The target was a toxin-antitoxin system YwqK family antitoxin from Pontibacter.

Target sequence: MSETYMGQRHGGTSVYYENGNMKTYAMYKQGLPHGDTIAYYLNGRKEFEGKYVEGMADSTSTYYTEDGKIRTIMNHKDGVMHGPFVRYFPRTDVVFMEGQYMNGKVVDTLEIYHDNGIKVRECYFNRNGENIGCKDF

Starting minibinder sequence: LVEKLEELFREMREVQGDAGKKEIEMFKELLEEYKGNPKRLKRLEKVVRQYIETQRQIVEILRELIEKERR

Modelled complex:
Amino acid sequence: MSETYMGQRHGGTSVYYENGNMKTYAMYKQGLPHGDTIAYYLNGRKEFEGKYVEGMADSTSTYYTEDGKIRTIMNHKDGVMHGPFVRYFPRTDVVFMEGQYMNGKVVDTLEIYHDNGIKVRECYFNRNGENIGCKDF
Amino acid sequence: LVEKLEELFREMREVQGDAGKKEIEMFKELLEEYKGNPKRLKRLEKVVRQYIETQRQIVEILRELIEKERR
Repeated sequence: MSETYMGQRHGGTSVYYENGNMKTYAMYKQGLPHGDTIAYYLNGRKEFEGKYVEGMADSTSTYYTEDGKIRTIMNHKDGVMHGPFVRYFPRTDVVFMEGQYMNGKVVDTLEIYHDNGIKVRECYFNRNGENIGCKDF
Repeated sequence: LVEKLEELFREMREVQGDAGKKEIEMFKELLEEYKGNPKRLKRLEKVVRQYIETQRQIVEILRELIEKERR
């Protein structure tokens, strides 16, 4: 279901799979994503949820695997990755990788883990997002 | 500009494979909505370029780690 005004998407817009299950729900303002956006797998579980301001990603986006577990958490500011991020091994609660973005660049420390929870690599970044070395474990 | 963005979308797919599928879909929607607005298209290009650059960096680190584990 969608609403339009003067040929532009405005308000809630829904897209459906061929079997009638909801595939995507997004809020629009003047043809641009603005507000909540949610995508679903065919099985009805969330695939993605995030927030947009005038077409640009803002705040937290969350990606899921088909079983409902979190795959990725990402943060944005004005469309650019900014803030913490975490990736999990698919269909688990075990962290695969985590770090920080600042204005689209990885900064500080990127940590990478084995699927048993043990850290395997830690990489360091300066304020310009340049990798200045890694430590293996 | 539209052609340049479509080239960038192909580059995103090469860097990420399926991992960035939802981001690519959203960027393609924005491209359609932004057609006819050069200022918005330029901003979209900048955001997409930044996204690709960052993902390459992470993918390269992961590739190096995988190669080291294989010997």

The structures and the binding outcomes drawn from them were all computed, not measured.

The first variant, Leu30Ile + Arg40Lys, was predicted to be tolerated. On binder helix 2, isoleucine rested against target Gly55 just as leucine had. On helix 3, lysine gave up the arginine's contact with target Leu32, while binder Glu33 came to pack there. These conservative substitutions offered no net gain, and the starting design remained the parent sequence.

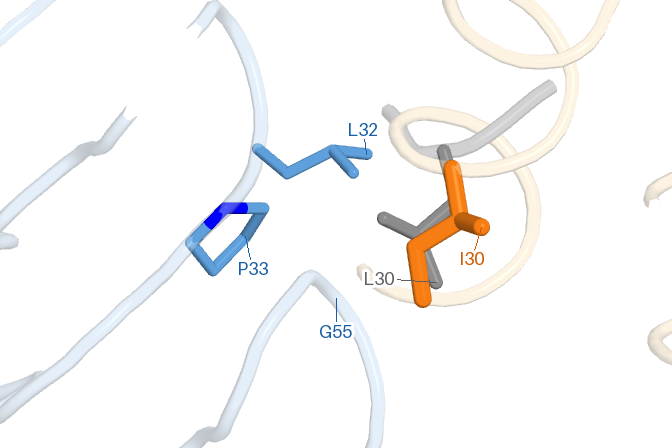
Leu30Ile near target Leu32, Pro33 and Gly55, with the old side chain in gray, the new one in orange and target residues in blue. Only one of the repeated predictions is pictured each time, with dashes for its possible hydrogen bonds; the text counts only contacts that most of the models share.

Leu62Gly + Glu64Asn was predicted to weaken binding. Binder Leu62 had packed against target Phe96, Met97 and Ile112, whereas Glu64 only grazed target Arg121. The variant could not be placed reliably on the target. Glycine removes the side chain and destabilizes helices, so uncovering that hydrophobic patch was a plausible cause, although the two substitutions were not separated.

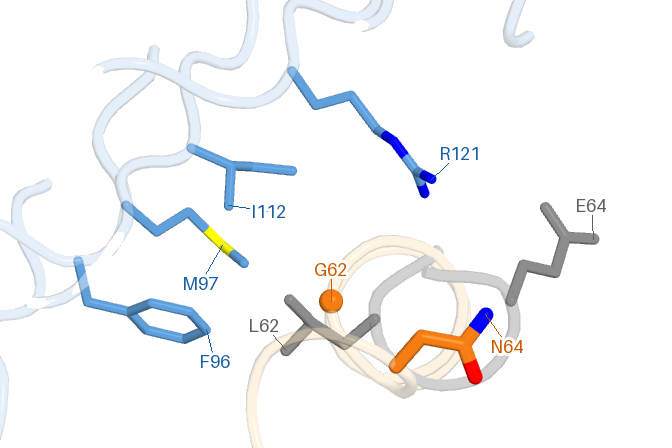
Leu62Gly + Glu64Asn beside target Phe96, Met97, Ile112 and Arg121.

Arg43Asn + Gln57Ala was predicted to be severely damaging. Binder Arg43 had packed on target Met56 and held target Asp78 through a salt bridge and a backbone hydrogen bond. Binder Gln57 had lain against target Phe125, hydrogen-bonding to the backbone of Gly129. No dependable binding mode emerged, perhaps because asparagine lacks the charge and reach of arginine, and alanine has no polar side chain.

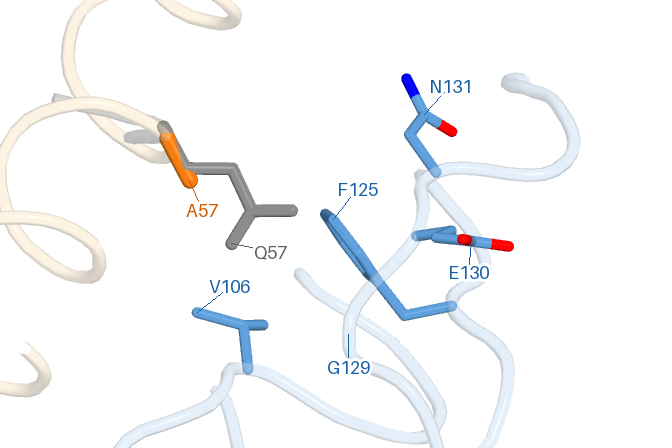
Gln57Ala near target Val106, Phe125, Gly129 and Asn131.

Glu29Gly + Gln57Phe was predicted to weaken binding greatly, and the binder's placement was again uncertain. Phenylalanine offers ample packing surface but cannot reproduce the glutamine's hydrogen bond to target Gly129. Binder Glu29 had no persistent target contact, though glycine there may have loosened helix 2. Both replacements of Gln57 had now accompanied large losses, suggesting a need for its amide without proving one.

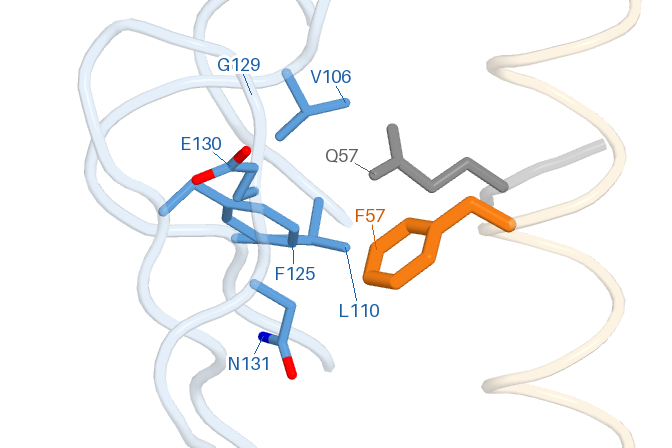
Gln57Phe beside target Val106, Leu110, Phe125 and Gly129.

For Glu23Leu + Ile61Val, the prediction was also a large loss of binding, with no well-defined complex. Binder Glu23 had both packed against and hydrogen-bonded to target Tyr63, while Ile61 had covered target Cys123 and Phe125. Valine is only one carbon smaller than isoleucine, whereas leucine removes the glutamate's charge and hydrogen bonding, making position 23 the likelier source of the damage.

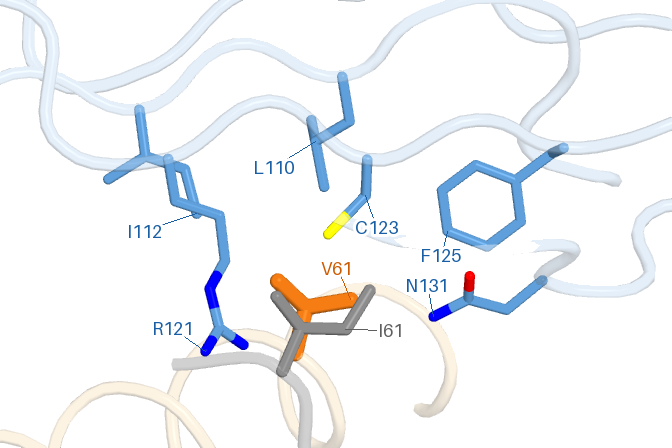
Ile61Val among target Leu110, Ile112, Cys123 and Phe125.

Glu29Gln + Leu65Thr was predicted to be tolerated, and the parent sequence was kept. Binder position 29 still made no lasting target contact. Leu65 had packed on target Ile112 and Arg121; threonine lost the former but hydrogen-bonded to the latter, and binder Glu69 gained contact with target Val120. The new interactions may have offset the lost hydrophobic packing.

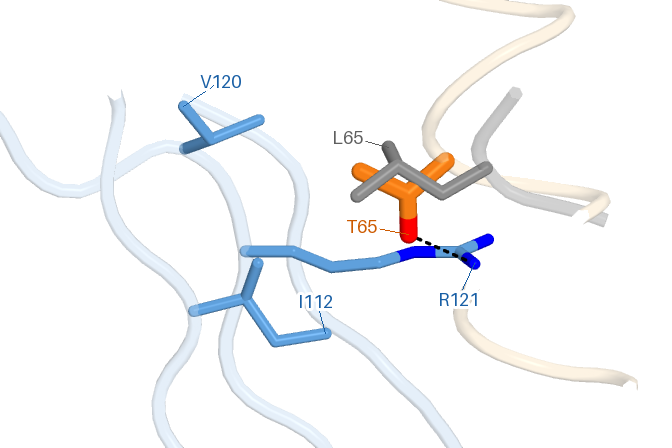
Leu65Thr beside target Ile112, Val120 and Arg121.

Glu33Ala + Ile61Thr was predicted to be damaging. Binder position 33 only brushed target Gly31 and Leu32 with either side chain. Threonine at 61 packed on target Leu110 in place of Cys123 and Phe125. A hydroxyl group probably suited this nonpolar surface poorly, and new backbone hydrogen bonds, from binder Tyr34 to target Glu54 and from binder Gln57 to target Val106, did not rescue the variant.

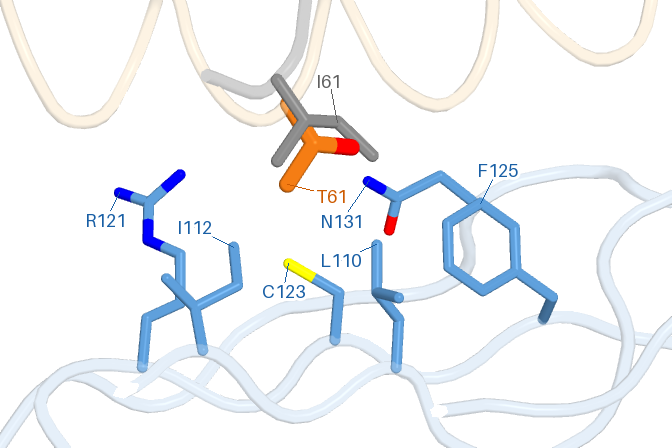
Ile61Thr near target Leu110, Cys123 and Phe125.

Leu30Arg + Thr54Ala was predicted to strengthen binding and became the parent sequence. Binder Leu30 had touched target Gly55, whereas the longer arginine packed on Tyr52, whose aromatic ring is a good partner for a guanidinium group. Alanine at 54 kept contact with target Tyr101 but lost the threonine's hydrogen bond to the Gly104 backbone. Binder Glu23 also gained a salt bridge to target Arg87, and binder Glu33 a hydrogen bond to target Tyr28. Better seating of helix 2 may have explained the gain, though neither substitution was tested alone.

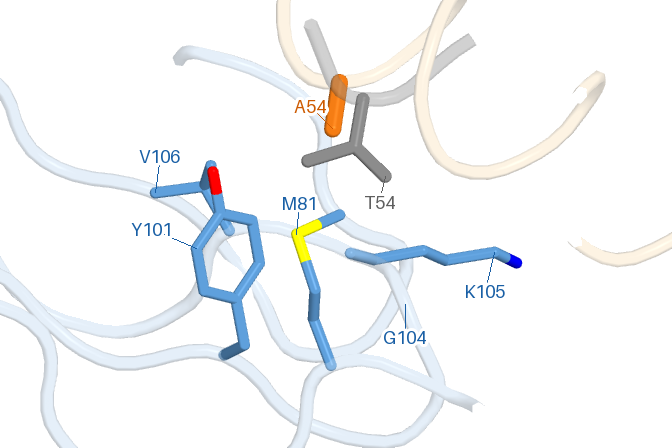
Thr54Ala beside target Met81, Tyr101 and Gly104.

Gln50Ser + Lys68Leu left predicted binding essentially unchanged and was not retained. Like glutamine, serine at binder position 50 only skimmed target Val80, Asn103 and Gly104. Binder Lys68 had formed a salt bridge with target Asp136 while sitting near the positively charged Arg121. Leucine removed attraction and repulsion together, and the two effects may have cancelled.

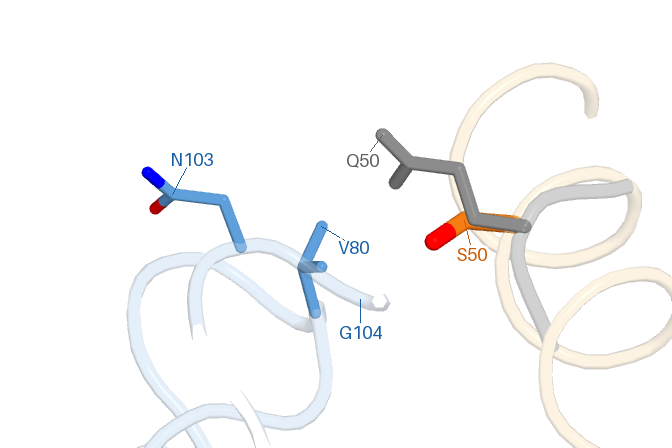
Gln50Ser near target Val80, Asn103 and Gly104.

Arg40Phe + Glu64Asp was predicted to be tolerated. Phenylalanine at binder position 40 lay on target Gly55 and Met56, where arginine had contacted Leu32. Aspartate at 64 formed a salt bridge with target Arg121, which glutamate had hardly touched. Both contacts were chemically reasonable, yet they brought no clear advantage, and the parent sequence stood.

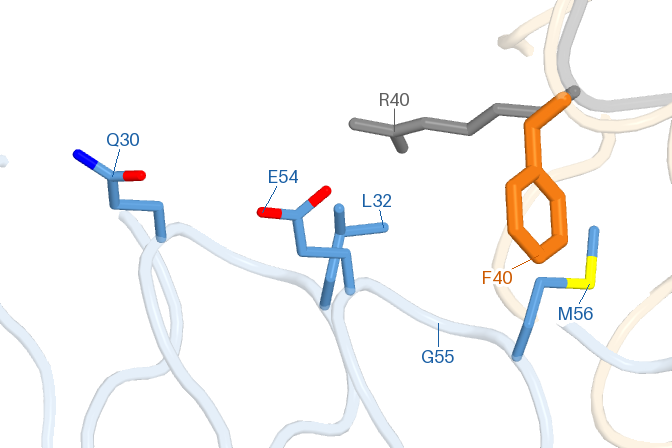
Arg40Phe beside target Leu32, Gly55 and Met56.

Weaker binding was predicted for Arg30Ala + Ile61Ala. Binder position 30 lost its contact with target Tyr52, and position 61 its packing on target Cys123 and Phe125, although its backbone still hydrogen-bonded to Arg121. Binder Lys22 and Glu23 also stopped packing on target Tyr63, and the salt bridge to target Arg87 disappeared. Trimming side chains on both helices probably cost too much contact surface.

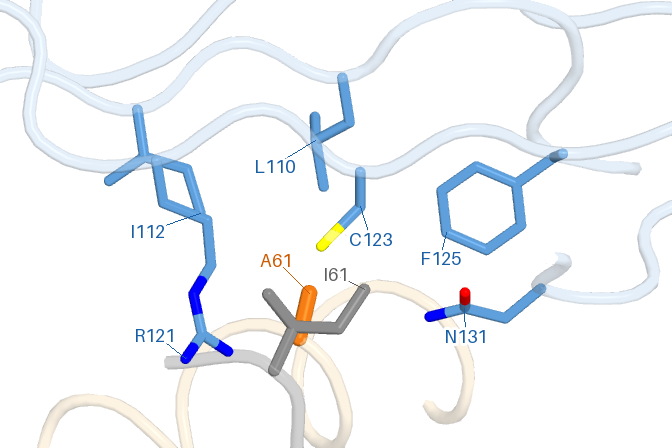
Ile61Ala among target Leu110, Arg121, Cys123 and Phe125.

Lys22Arg + Gln55Met was predicted to be tolerated but was not carried forward. Arginine at binder position 22 preserved the salt bridge to target Glu47 and the packing on Tyr63, and added contact with Phe48, suggesting that either long cationic side chain would serve. Methionine at 55 traded the glutamine's hydrogen bond to target Tyr101 for packing on Met81, apparently an even exchange.

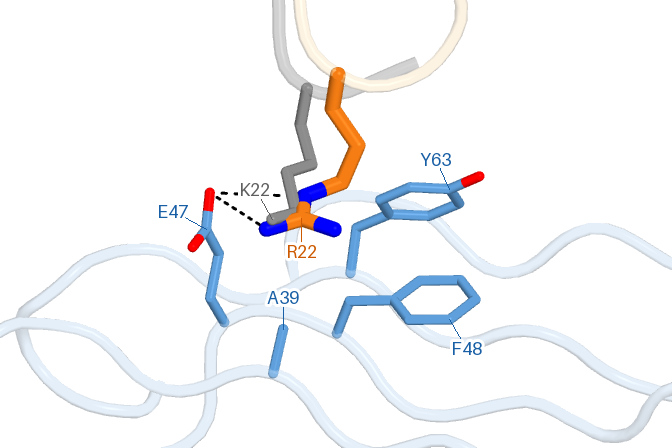
Lys22Arg near target Ala39, Glu47, Phe48 and Tyr63.

Tyr34Val + Glu69Met was predicted to be advantageous, and both substitutions entered the parent sequence. Binder Tyr34 had packed on target Leu32 and hydrogen-bonded to the Gly55 backbone, but valine made only glancing contact with Leu32. Methionine at 69 just reached target His114, where glutamate had no regular partner. Binder Arg30 gained packing on target Pro33, but the contacts did not readily explain the improvement.

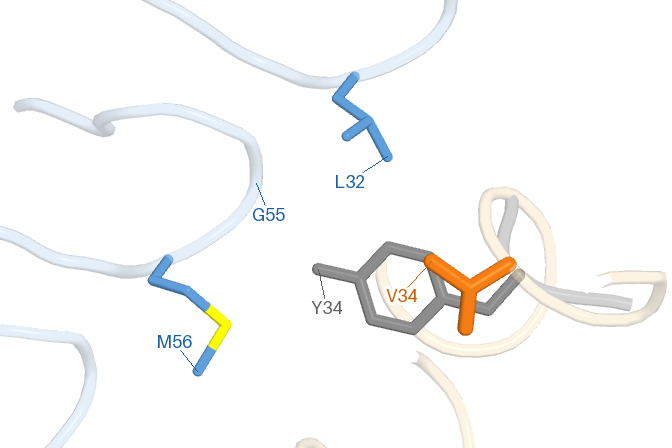
Tyr34Val beside target Leu32, Gly55 and Met56.

Val47Arg + Leu65Ala was predicted to weaken binding. Binder Val47 had packed on target Met56 and Gly79. Arginine left Met56, touched Gly79 and Val80, and formed a salt bridge and a backbone hydrogen bond with Asp78. Alanine at 65 kept contact with target Arg121 but lost Ile112, without the hydrogen bond that threonine had supplied. The added charge pair apparently could not repay the lost hydrophobic packing.

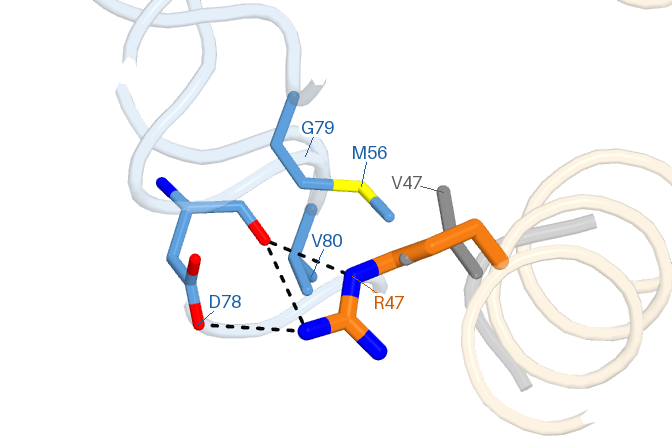
Val47Arg near target Met56, Asp78, Gly79 and Val80.

Arg40Ile + Gln50Thr was predicted to be neutral, leaving the parent sequence in place. Binder Arg40 had packed on target Leu32 and hydrogen-bonded to the Glu54 backbone, while isoleucine touched this region only lightly. Threonine at 50 settled against target Gly104, which glutamine had merely grazed. Both positions appeared to accept varied side chains.

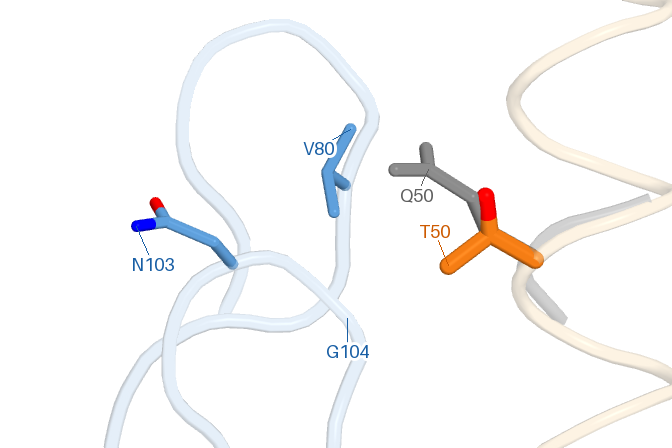
Gln50Thr beside target Val80, Asn103 and Gly104.

Arg30Lys + Tyr51Phe was predicted to be damaging. Binder Arg30 had packed on target Pro33 and Tyr52 and hydrogen-bonded to the tyrosine; lysine instead bonded to the Gly55 backbone. Packing on target Tyr28 and Tyr63 by binder Glu33 and Glu23, respectively, was lost too. Since phenylalanine at 51 preserved the contact with target Met81, the likelier explanation was that positive charge alone could not replace the flat guanidinium group.

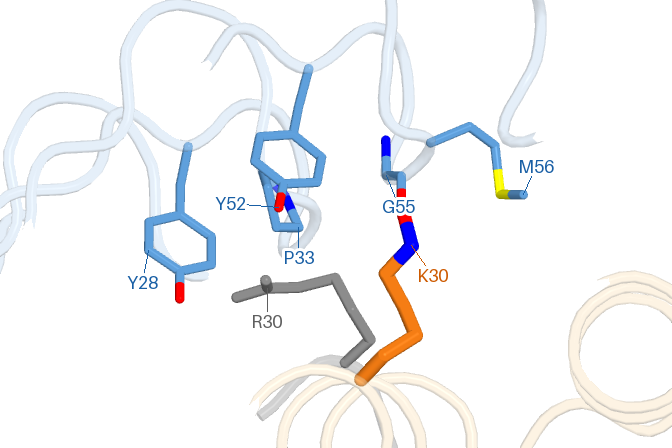
Arg30Lys among target Tyr28, Pro33, Tyr52 and Gly55.

Ile61Val + Leu65Ile was predicted to be tolerated, though it did not displace the parent sequence. Binder Val61 packed on target Leu110 and Cys123, giving up Phe125, while Ile65 added target Val120 to the leucine's contacts with Ile112 and Arg121. Branched hydrophobic residues thus seemed able to share this surface in different ways. The result also cast further suspicion on Glu23Leu in the earlier variant containing Val61, although the backgrounds differed.

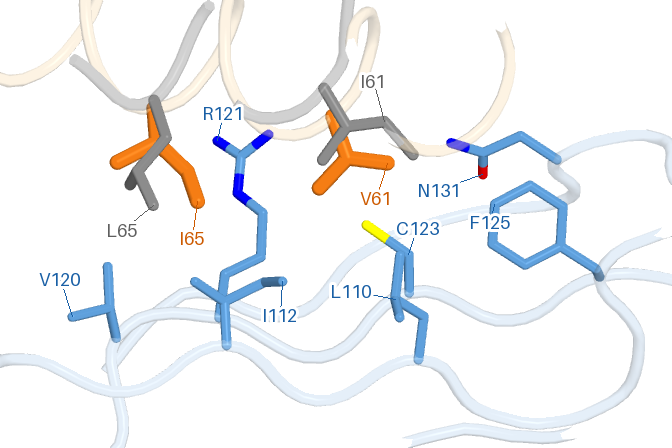
Ile61Val + Leu65Ile beside target Leu110, Ile112, Val120, Arg121, Cys123 and Phe125.

A loss of binding was predicted for Gln55Ile + Leu65Gln. Isoleucine at binder position 55 exchanged the hydrogen bond to target Tyr101 for packing on Met81. Glutamine at 65 hydrogen-bonded to target Arg121 but no longer packed on it or on Ile112, and binder Arg30 lost target Tyr52. Methionine at 55 and threonine at 65 had each appeared in tolerated variants, so the cause may have been side-chain shape or the more complete loss of packing at 65.

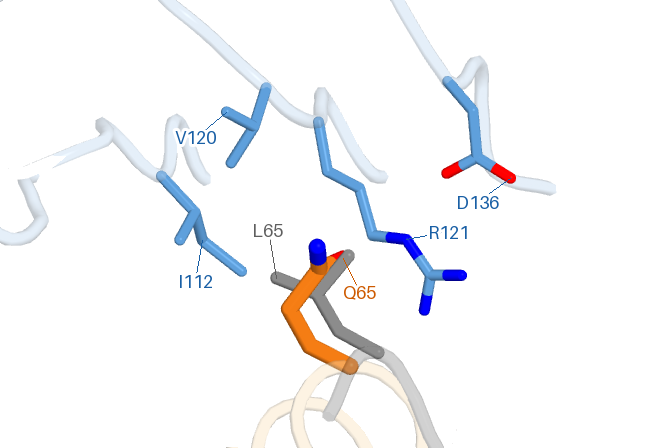
Leu65Gln near target Ile112, Val120, Arg121 and Asp136.

Arg40Ile + Ala54Thr was predicted to strengthen binding greatly and was adopted. Binder Ile40 packed on target Leu32 without the arginine's hydrogen bond to Glu54. The restored Thr54 kept the alanine's contact with target Tyr101, added Met81 and regained the hydrogen bond to the Gly104 backbone. Farther away, binder Gln16 packed on target Phe96 and hydrogen-bonded through its backbone to Arg71, which also formed a salt bridge with binder Asp18. Arg40Ile had been neutral alongside Gln50Thr, so threonine's combination of methyl and hydroxyl groups probably mattered at 54, although its effect was not isolated.

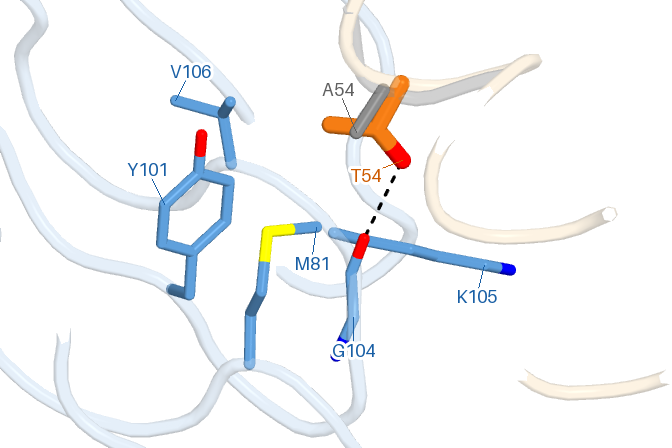
Ala54Thr beside target Met81, Tyr101, Gly104 and Val106.

This variant was the best overall. It differed from the starting design by Leu30Arg + Tyr34Val + Arg40Ile + Glu69Met and was predicted to bind far more strongly, through a confidently modelled interface.

Final sequence: LVEKLEELFREMREVQGDAGKKEIEMFKERLEEVKGNPKILKRLEKVVRQYIETQRQIVEILRELIEKMRR

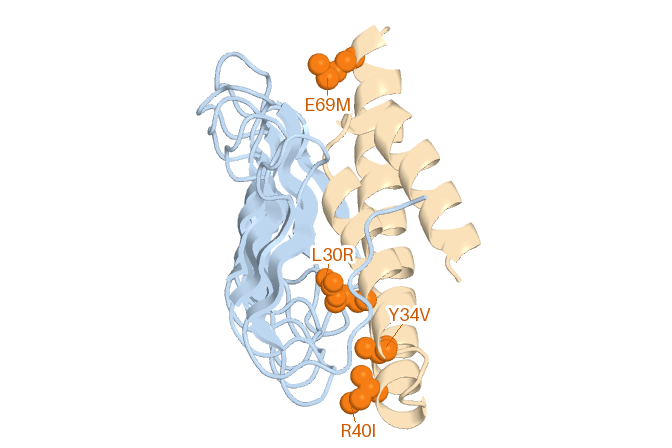
The whole final complex, with the target in pale blue, the binder in pale orange and the side chains that differ from the start as orange spheres.

For this target, the predictions favored a hydrophobic face on binder helix 3. Ile58, Ile61, Leu62 and Leu65 covered target Phe96, Met97, Val106, Leu110, Ile112, Cys123 and Phe125, while Val47 and Tyr51 rested on target Met56 and Met81. Beside them, the preferred design used polar side chains to engage the target's loops, with binder Thr54 hydrogen-bonding to the backbone of Gly104 and binder Gln57 to that of Gly129.

On helix 2, the predictions favored lysine or arginine at 22 against target Glu47, glutamate at 23 by target Tyr63 and Arg87, and arginine at 30 against target Tyr52. Binder positions 40, 50 and 68 were more permissive. As the substitutions came in pairs, these preferences remained inferences. The changes to avoid, judging by the variants predicted to bind less well, were glycine at 62, alanine or threonine at 61, alanine or glutamine at 65, alanine or lysine at 30, and loss of Glu23, Arg43 or Gln57. An extra salt bridge brought no predicted advantage in itself and appeared a poor exchange for hydrophobic packing.